The target is a TusE/DsrC/DsvC family sulfur relay protein from Pseudomonadota.

Target sequence: MNEAENTMTHDGEIPVYDAVKDLSNDELEQTVKKNAAAKNFTLNDEHWGVIHTLVDHYRNDCQTRDCLAAHEQMRFLEEAYESEGGSKYLYMLFDTPDLEKRGVLTQIHELAGLPGLRLDTDKGFGTAF

Starting nanobody, numbered sequentially along the chain: QVQLQESGGGLVQAGDSLRLSCAASGRIVVTLRMGWFRQAPGKEREFVAASSYSTYYADSVKGRFTISRNNAKNTVYLQMNSLKPEDTAVYYCVAKGVIRDPDTGRYSLEDYWGQGTQVTVSS

Computed backbone of the complex, before any changes:
């Protein structure tokens, strides 16, 4: 868990920006490699591309927003990768046979050691992204 | 925006070495791959080497060429040893990476090619 130097949200959550503002790409990569090995997850260039893109977005776009709403960050990724097929590309890239119900963002946050996501509860259940 | 600039080409004798450099200017969020292709006169462009989280080489250059990167300088290098006349070609730097548009903040995955640098190996 990354240390938050400043403020927590009203509900005690750590804004995603506080988790990434002092995180170097080398530290991110070390963390991702460690966590991928623990999960027996094989990383390729496209995984790294998506992970770095998301973290860069958090660094640039989340200074005044907590960015923990999973559906918003998934939309961001879908737009960034629209030329590759958007959500279809992302789900194929991160959908392993034994992790079918685990969402793309949840996997990235677990790999990168980032704070937990705010799940969509409108359906009465948590939604995996 | 992003430009790739090759350097280090020239005219050398068979058996000599050359080191090509390619520097990316502009802001790349993440570079998935950087590498080199080459095109000899009258032939199609062919893959030479690529560097990502692994390195890859064409069979024709394996053991003679070494690719490396300096991430701090956004630069890829190709050390070419034991050069042969058949290595004569225009060498193109290539990169695949994610760019953030500074005006819109939009991210997209893009491919970039340099203008090429001539390597000529005389017998």
């Amino acid at each position: 868990m990354n240390e938050a130097e400043n403020t927590m949200t009203h509900d005690g959550e750590i804004p995603v920006y506080d988790a990434v503002k002092d995180l170097s790409n080398d530290e991110l990569e070390q963390t991702v490699k460690k966590n991928a090995a623990a999960k027996n997850f094989t990383l390729n260039d496209e995984h790294w591309g998506v992970i770095h893109t998301l973290v860069d977005h958090y660094r640039n776009d989340c200074q005044t927003r907590d960015c923990l709403a999973a559906h918003e960050q998934m939309r961001f990724l879908e737009e960034a990768y629209e030329s590759e097929g958007g959500s279809k590309y992302l789900y194929m890239l991160f959908d392993t046979p034994d992790l079918e119900k685990r969402g793309v963002l949840t996997q990235i946050h677990e790999l990168a050691g980032l704070p937990g996501l705010r799940l969509d509860t409108d359906k009465g259940f948590g939604t995996a992204f | 925006q992003v430009q790739l600039q090759e350097s280090g080409g020239g005219l050398v004798q068979a058996g000599d070495s050359l080191r090509l450099s390619c520097a990316a200017s502009g802001r790349i969020v993440v570079t998935l791959r950087m590498g080199w292709f080459r095109q000899a006169p009258g032939k199609e462009r062919e893959f030479v080497a690529a560097s990502s989280y692994s390195t890859y080489y064409a069979d024709s250059v394996k053991g003679r060429f070494t690719i490396s990167r300096n991430n701090a300088k956004n630069t890829v290098y190709l050390q070419m040893n034991s050069l042969k006349p058949e290595d004569t070609a225009v060498y193109y730097c290539v990169a695949k990476g994610v760019i953030r548009d500074p005006d819109t903040g939009r991210y997209s995955l893009e491919d970039y090619w340099g203008q090429g640098t001539q390597v000529t190996v005389s017998s």

All structures and binding effects described here are predicted by computation, not measured.

What happens with L32F+Y53W? The binder's L32, in CDR1, rests against target D45 and G49, while Y53, in CDR2, touches target W48 and hydrogen-bonds to E29. Computed binding goes down sharply, and no reliable pose emerges. The larger rings may crowd the interface, though either mutation could be responsible.

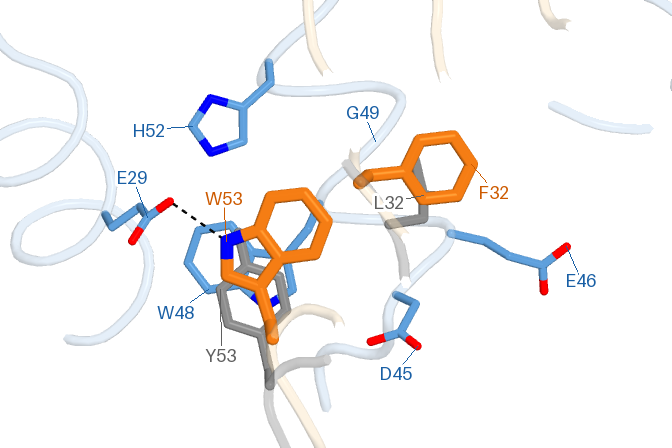
L32F+Y53W near target E29, D45, W48 and G49, with old side chains gray, new ones orange and target residues blue. Here and below, any dashes link polar atoms that lie close in one sampled model; only those that persist from model to model count as bonds in the text.

How does Y107W fare? This CDR3 tyrosine lies against target T53, D56, H57 and F76, hydrogen-bonding to the D56 side chain and the backbone of D56 and H57. Predicted binding is greatly reduced. The binder cannot be placed with confidence, plausibly because tryptophan is bulkier and lacks tyrosine's hydroxyl.

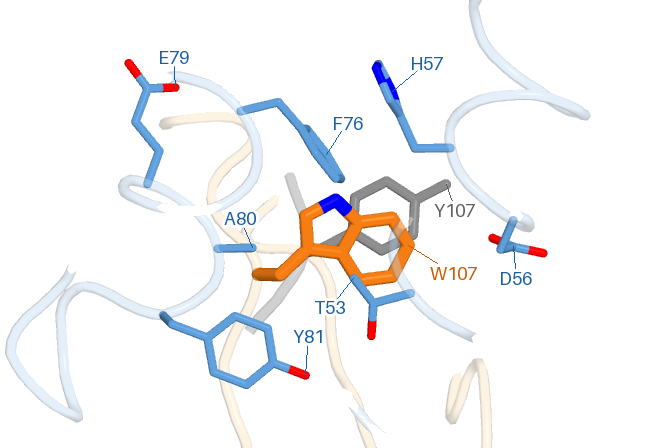
Y107W laid onto the earlier pose, among target T53, D56, H57 and F76.

What does R100I do? R100, also in CDR3, touches target N60 and forms a salt bridge with D61. The variant is far inferior by the score, with no dependable pose. Isoleucine cannot pair with an aspartate's charge, which probably explains the loss.

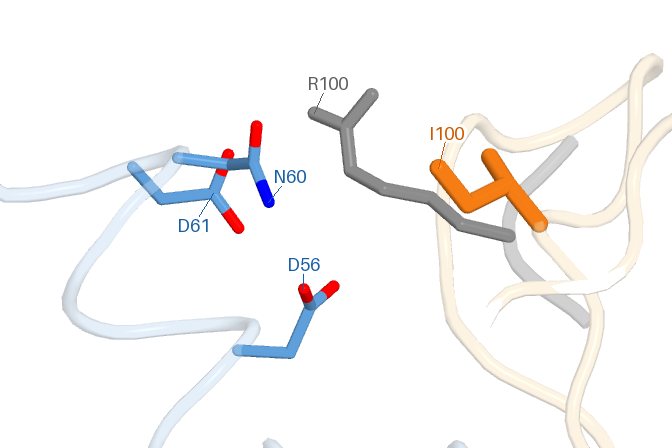
R100I on the earlier pose, beside target D56, N60 and D61.

What about Y56N, at a CDR2 position with no lasting target contact? Computed binding goes up substantially, making this the best design so far. The asparagine makes no steady contact either, and binder R106 loses its salt bridge to target E82. The contacts do not explain the gain.

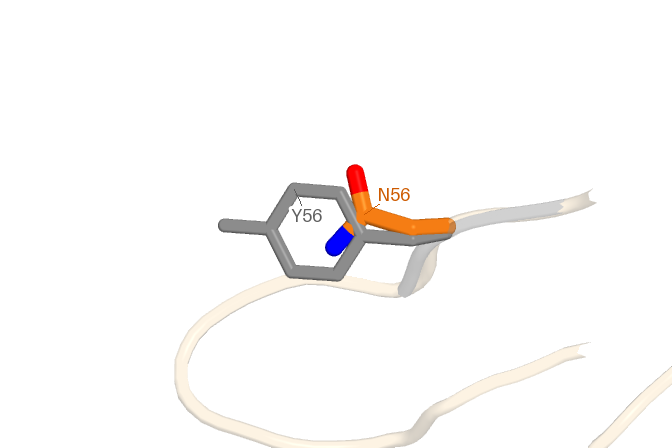
Y56N with the old binder laid onto the new pose, and no target residue near enough to draw.

With Y56N carried forward, how does Y53F+Y107P do? Binder Y53 now leans on target N44, while Y107 keeps its network and adds a hydrogen bond to target N60. Predicted binding is heavily reduced, and the pose is uncertain. Both hydroxyls disappear, and proline also removes an aromatic ring and constrains the backbone; any of these could matter.

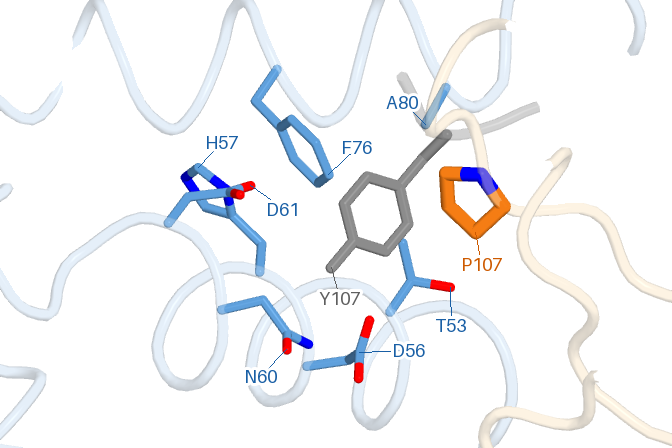
Y107P amid target T53, D56, H57, N60 and F76.

And Y53F alone, at the position touching target N44? It is far inferior by the score. Phenylalanine finds no steady target contact, suggesting that the hydroxyl helps seat the ring in this version of the binder.

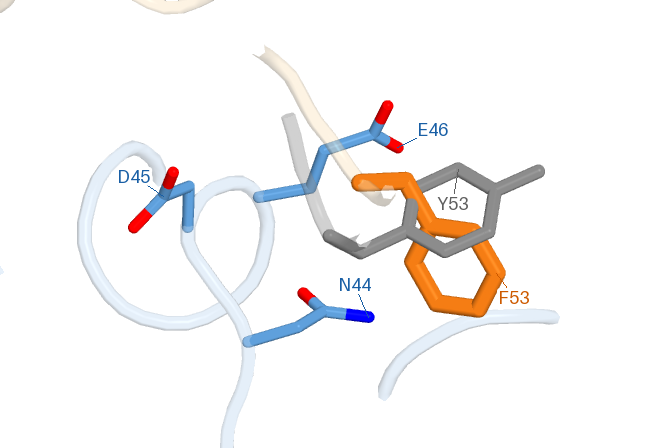
Y53F near target N44, D45 and E46.

What follows from S52H, where the CDR2 serine only grazes target D45? Computed binding goes down. Histidine touches and hydrogen-bonds to D45, and in a shifted pose binder L32 reaches target W48 while Y53 reaches target E29 and K33. However, binder Y107 loses its bond to the target's D56 backbone and L109 leaves target E84, losses that may outweigh the gains.

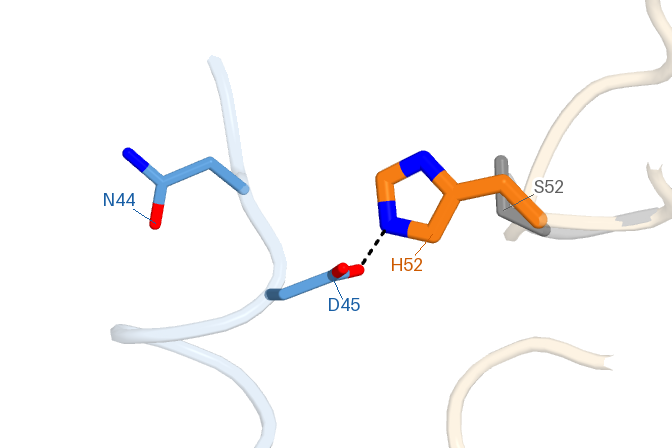
S52H beside target N44 and D45, with the old binder on the new pose.

How does Y53N compare, replacing the ring that meets target N44 with a small amide? Predicted binding is much reduced, with no trustworthy pose. Polarity alone apparently cannot stand in for this tyrosine.

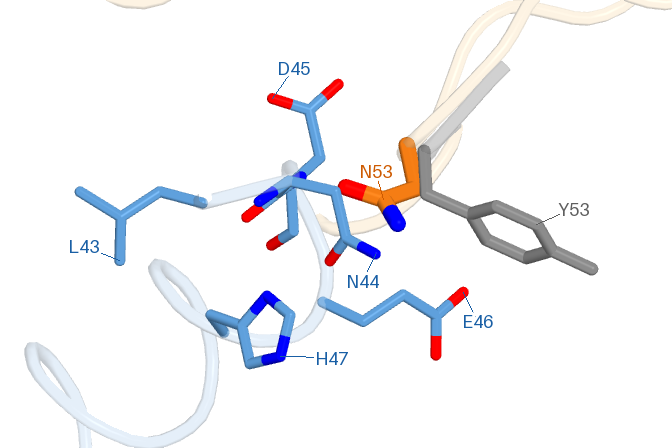
Y53N on the earlier pose, near target N44, D45 and E46.

What is the effect of K96N? This CDR3 lysine just brushes target E84. The variant is inferior by the score. Asparagine holds no steady contact, and the binder shifts, bringing V29 to target N25 and H52, and L32 to target W48. Losing a positive charge near an acidic surface may be the cost.

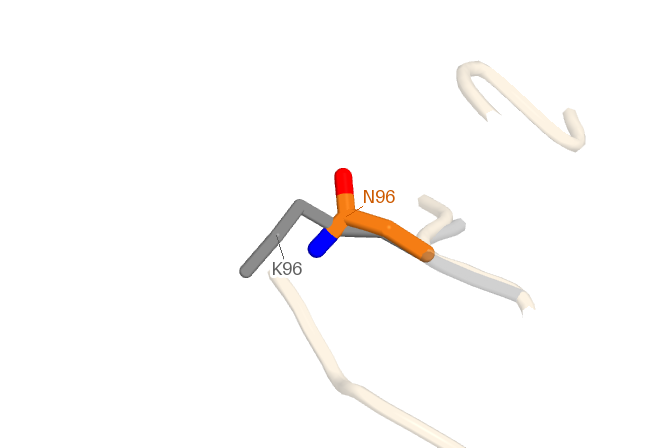
K96N with the old binder on the new pose, and no target residue within drawing range.

What comes of Y53F+G97V? Binder Y53 touches target N44, while G97 in CDR3 has no regular partner. Predicted binding is improved, and both mutations join Y56N in the best design so far. F53 settles against target E46 and L93, binder N71 hydrogen-bonds to target D45, and L32 leaves target G49. Since Y53F alone did poorly, G97V makes the difference here. Valine has no steady target contact, so it may act by shaping the loop.

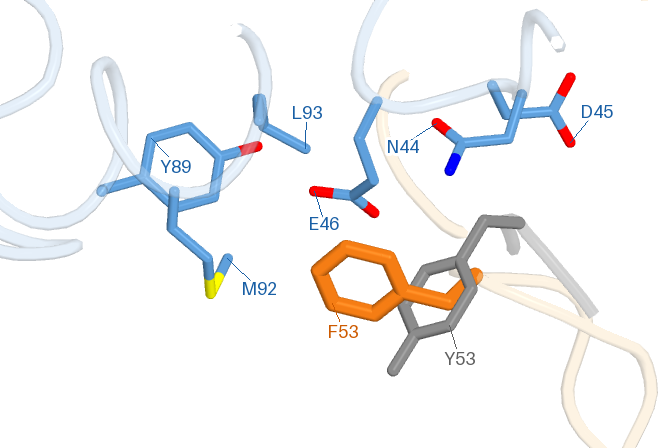
Y53F among target N44, E46 and L93.

Where does L32F+F53T lead? Both binder residues currently touch target E46, and F53 also meets target L93. Computed binding goes down steeply, leaving no convincing pose. Crowding at position 32 or loss of the ring at 53 would each fit the earlier variants.

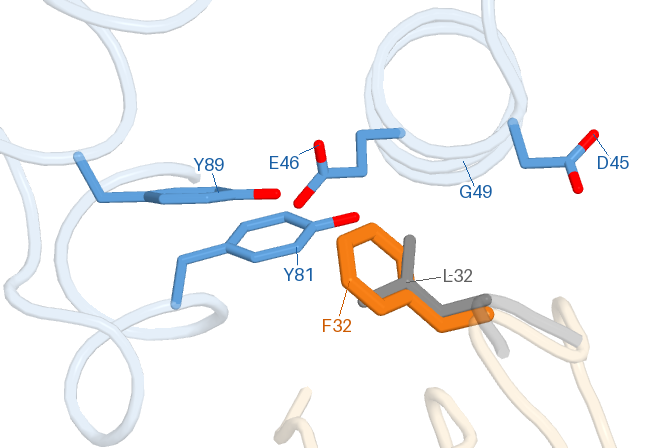
L32F near target D45, E46 and G49.

How about L109H, where the CDR3 leucine lies against target Y81 and E84? The variant is superior by the score and becomes the best design so far. Histidine stays against Y81 and hydrogen-bonds to both it and target T53, so a polar ring seems to suit these two hydroxyls. The pose also shifts: binder V29 gains a backbone hydrogen bond to target N25, and L32 moves from target E46 to W48 and G49. Binder V30 leaves G49, and R33 loses its salt bridge to E46.

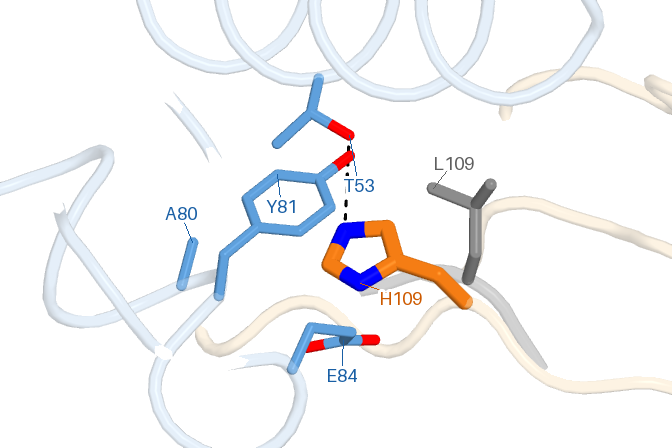
L109H beside target T53, Y81 and E84, with the old binder on the new pose.

What does R33P+R100T bring? These binder arginines form salt bridges with target D45 and D61 respectively, and R100 also touches target N60. Predicted binding is strongly reduced. The binder adopts a different pose, with P33 against target L119, F125 and A128, and T100 without a stable partner. The two charge pairs probably helped set its orientation, though proline may also distort CDR1.

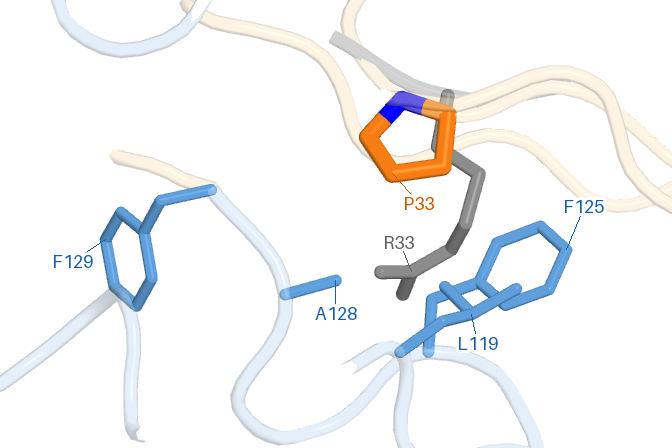
R33P near target L119, F125 and A128, with the old binder on the new pose.

How does F53I+H109K perform? Binder F53 now rests on target K33 and W48, while H109 bonds to target T53 and Y81. By the score, it is far inferior. I53 moves to target L43 and N44 with a backbone hydrogen bond to D45, K109 forms a salt bridge with target E84, and binder V29 gains target H52. These contacts seem a poor exchange for those the two rings made.

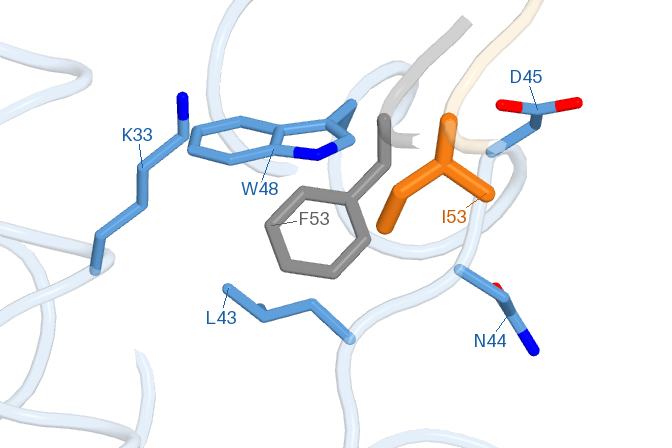
F53I among target K33, L43, N44, D45 and W48.

What happens with V29K? This CDR1 valine touches target D56, and its backbone hydrogen-bonds to target N25. Computed binding goes down a long way. Lysine keeps both contacts and adds a salt bridge to D56, while binder R33 gains packing against target D45. But binder Y107 loses its packing against target H57, so the lysine may disturb the tyrosine with which it shares D56.

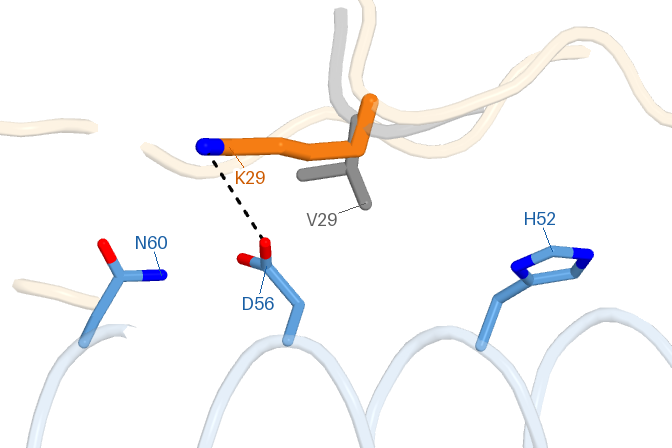
V29K beside target H52, D56 and N60.

And V29F+H109L? Binder V29 contacts target N25 and D56, and H109 bonds to target T53 and Y81. Predicted binding is severely reduced, and the pose is unresolved. Leucine cannot make histidine's hydrogen bonds, and phenylalanine may be too large for position 29, but their shares of the loss are unknown.

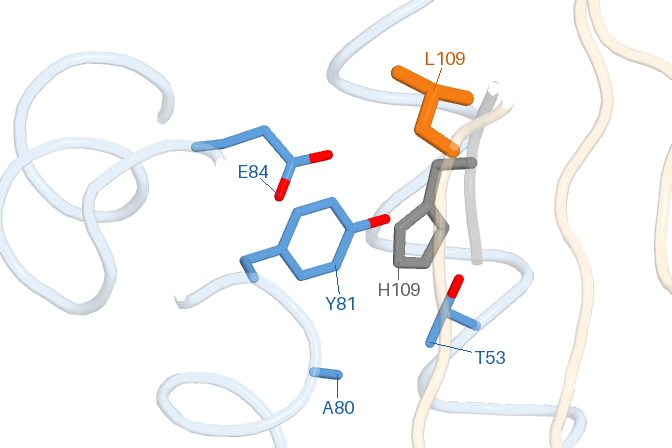
H109L on the earlier pose, near target T53, Y81 and E84.

The best design overall carries Y53F+Y56N+G97V+L109H. It is far superior to the start by the score, and its interface is confidently predicted.

Final sequence: QVQLQESGGGLVQAGDSLRLSCAASGRIVVTLRMGWFRQAPGKEREFVAASSFSTNYADSVKGRFTISRNNAKNTVYLQMNSLKPEDTAVYYCVAKVVIRDPDTGRYSHEDYWGQGTQVTVSS

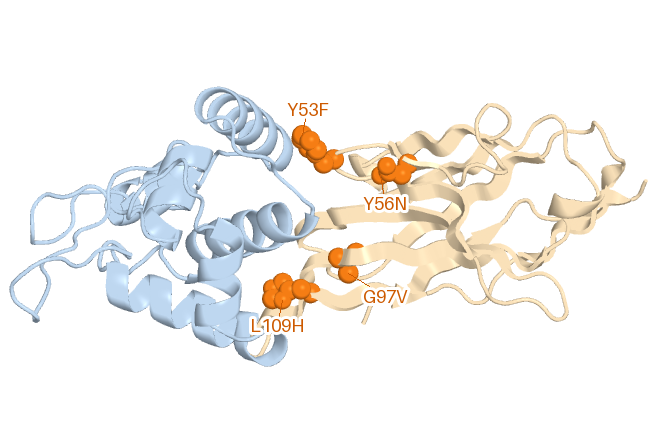
The final complex, with the target pale blue, the binder pale orange and side chains that differ from the start as orange spheres.

For this acidic, largely helical surface, the predictions favor a binder anchored by Y107, whose ring and hydrogen bonds fit among target T53, D56, H57 and F76. They favor arginines at 33 and 100, facing target D45 and D61, a small serine at 52 bonding to D45, and histidine at 109 linking target T53 and Y81. Compact hydrophobic residues at binder positions 29, 30 and 32 cover target D56, H52, W48 and G49, while phenylalanine at 53, accompanied by V97, meets target K33 and W48. Asparagine at binder position 56 helps without steady contact.

The predictions disfavor replacing Y107 or R100, as well as variants that enlarge binder positions 29, 32 or 52 or remove the charge at 96 or the ring at 53. An added salt bridge is no guarantee either: both variants that introduce one through lysine have much lower computed binding.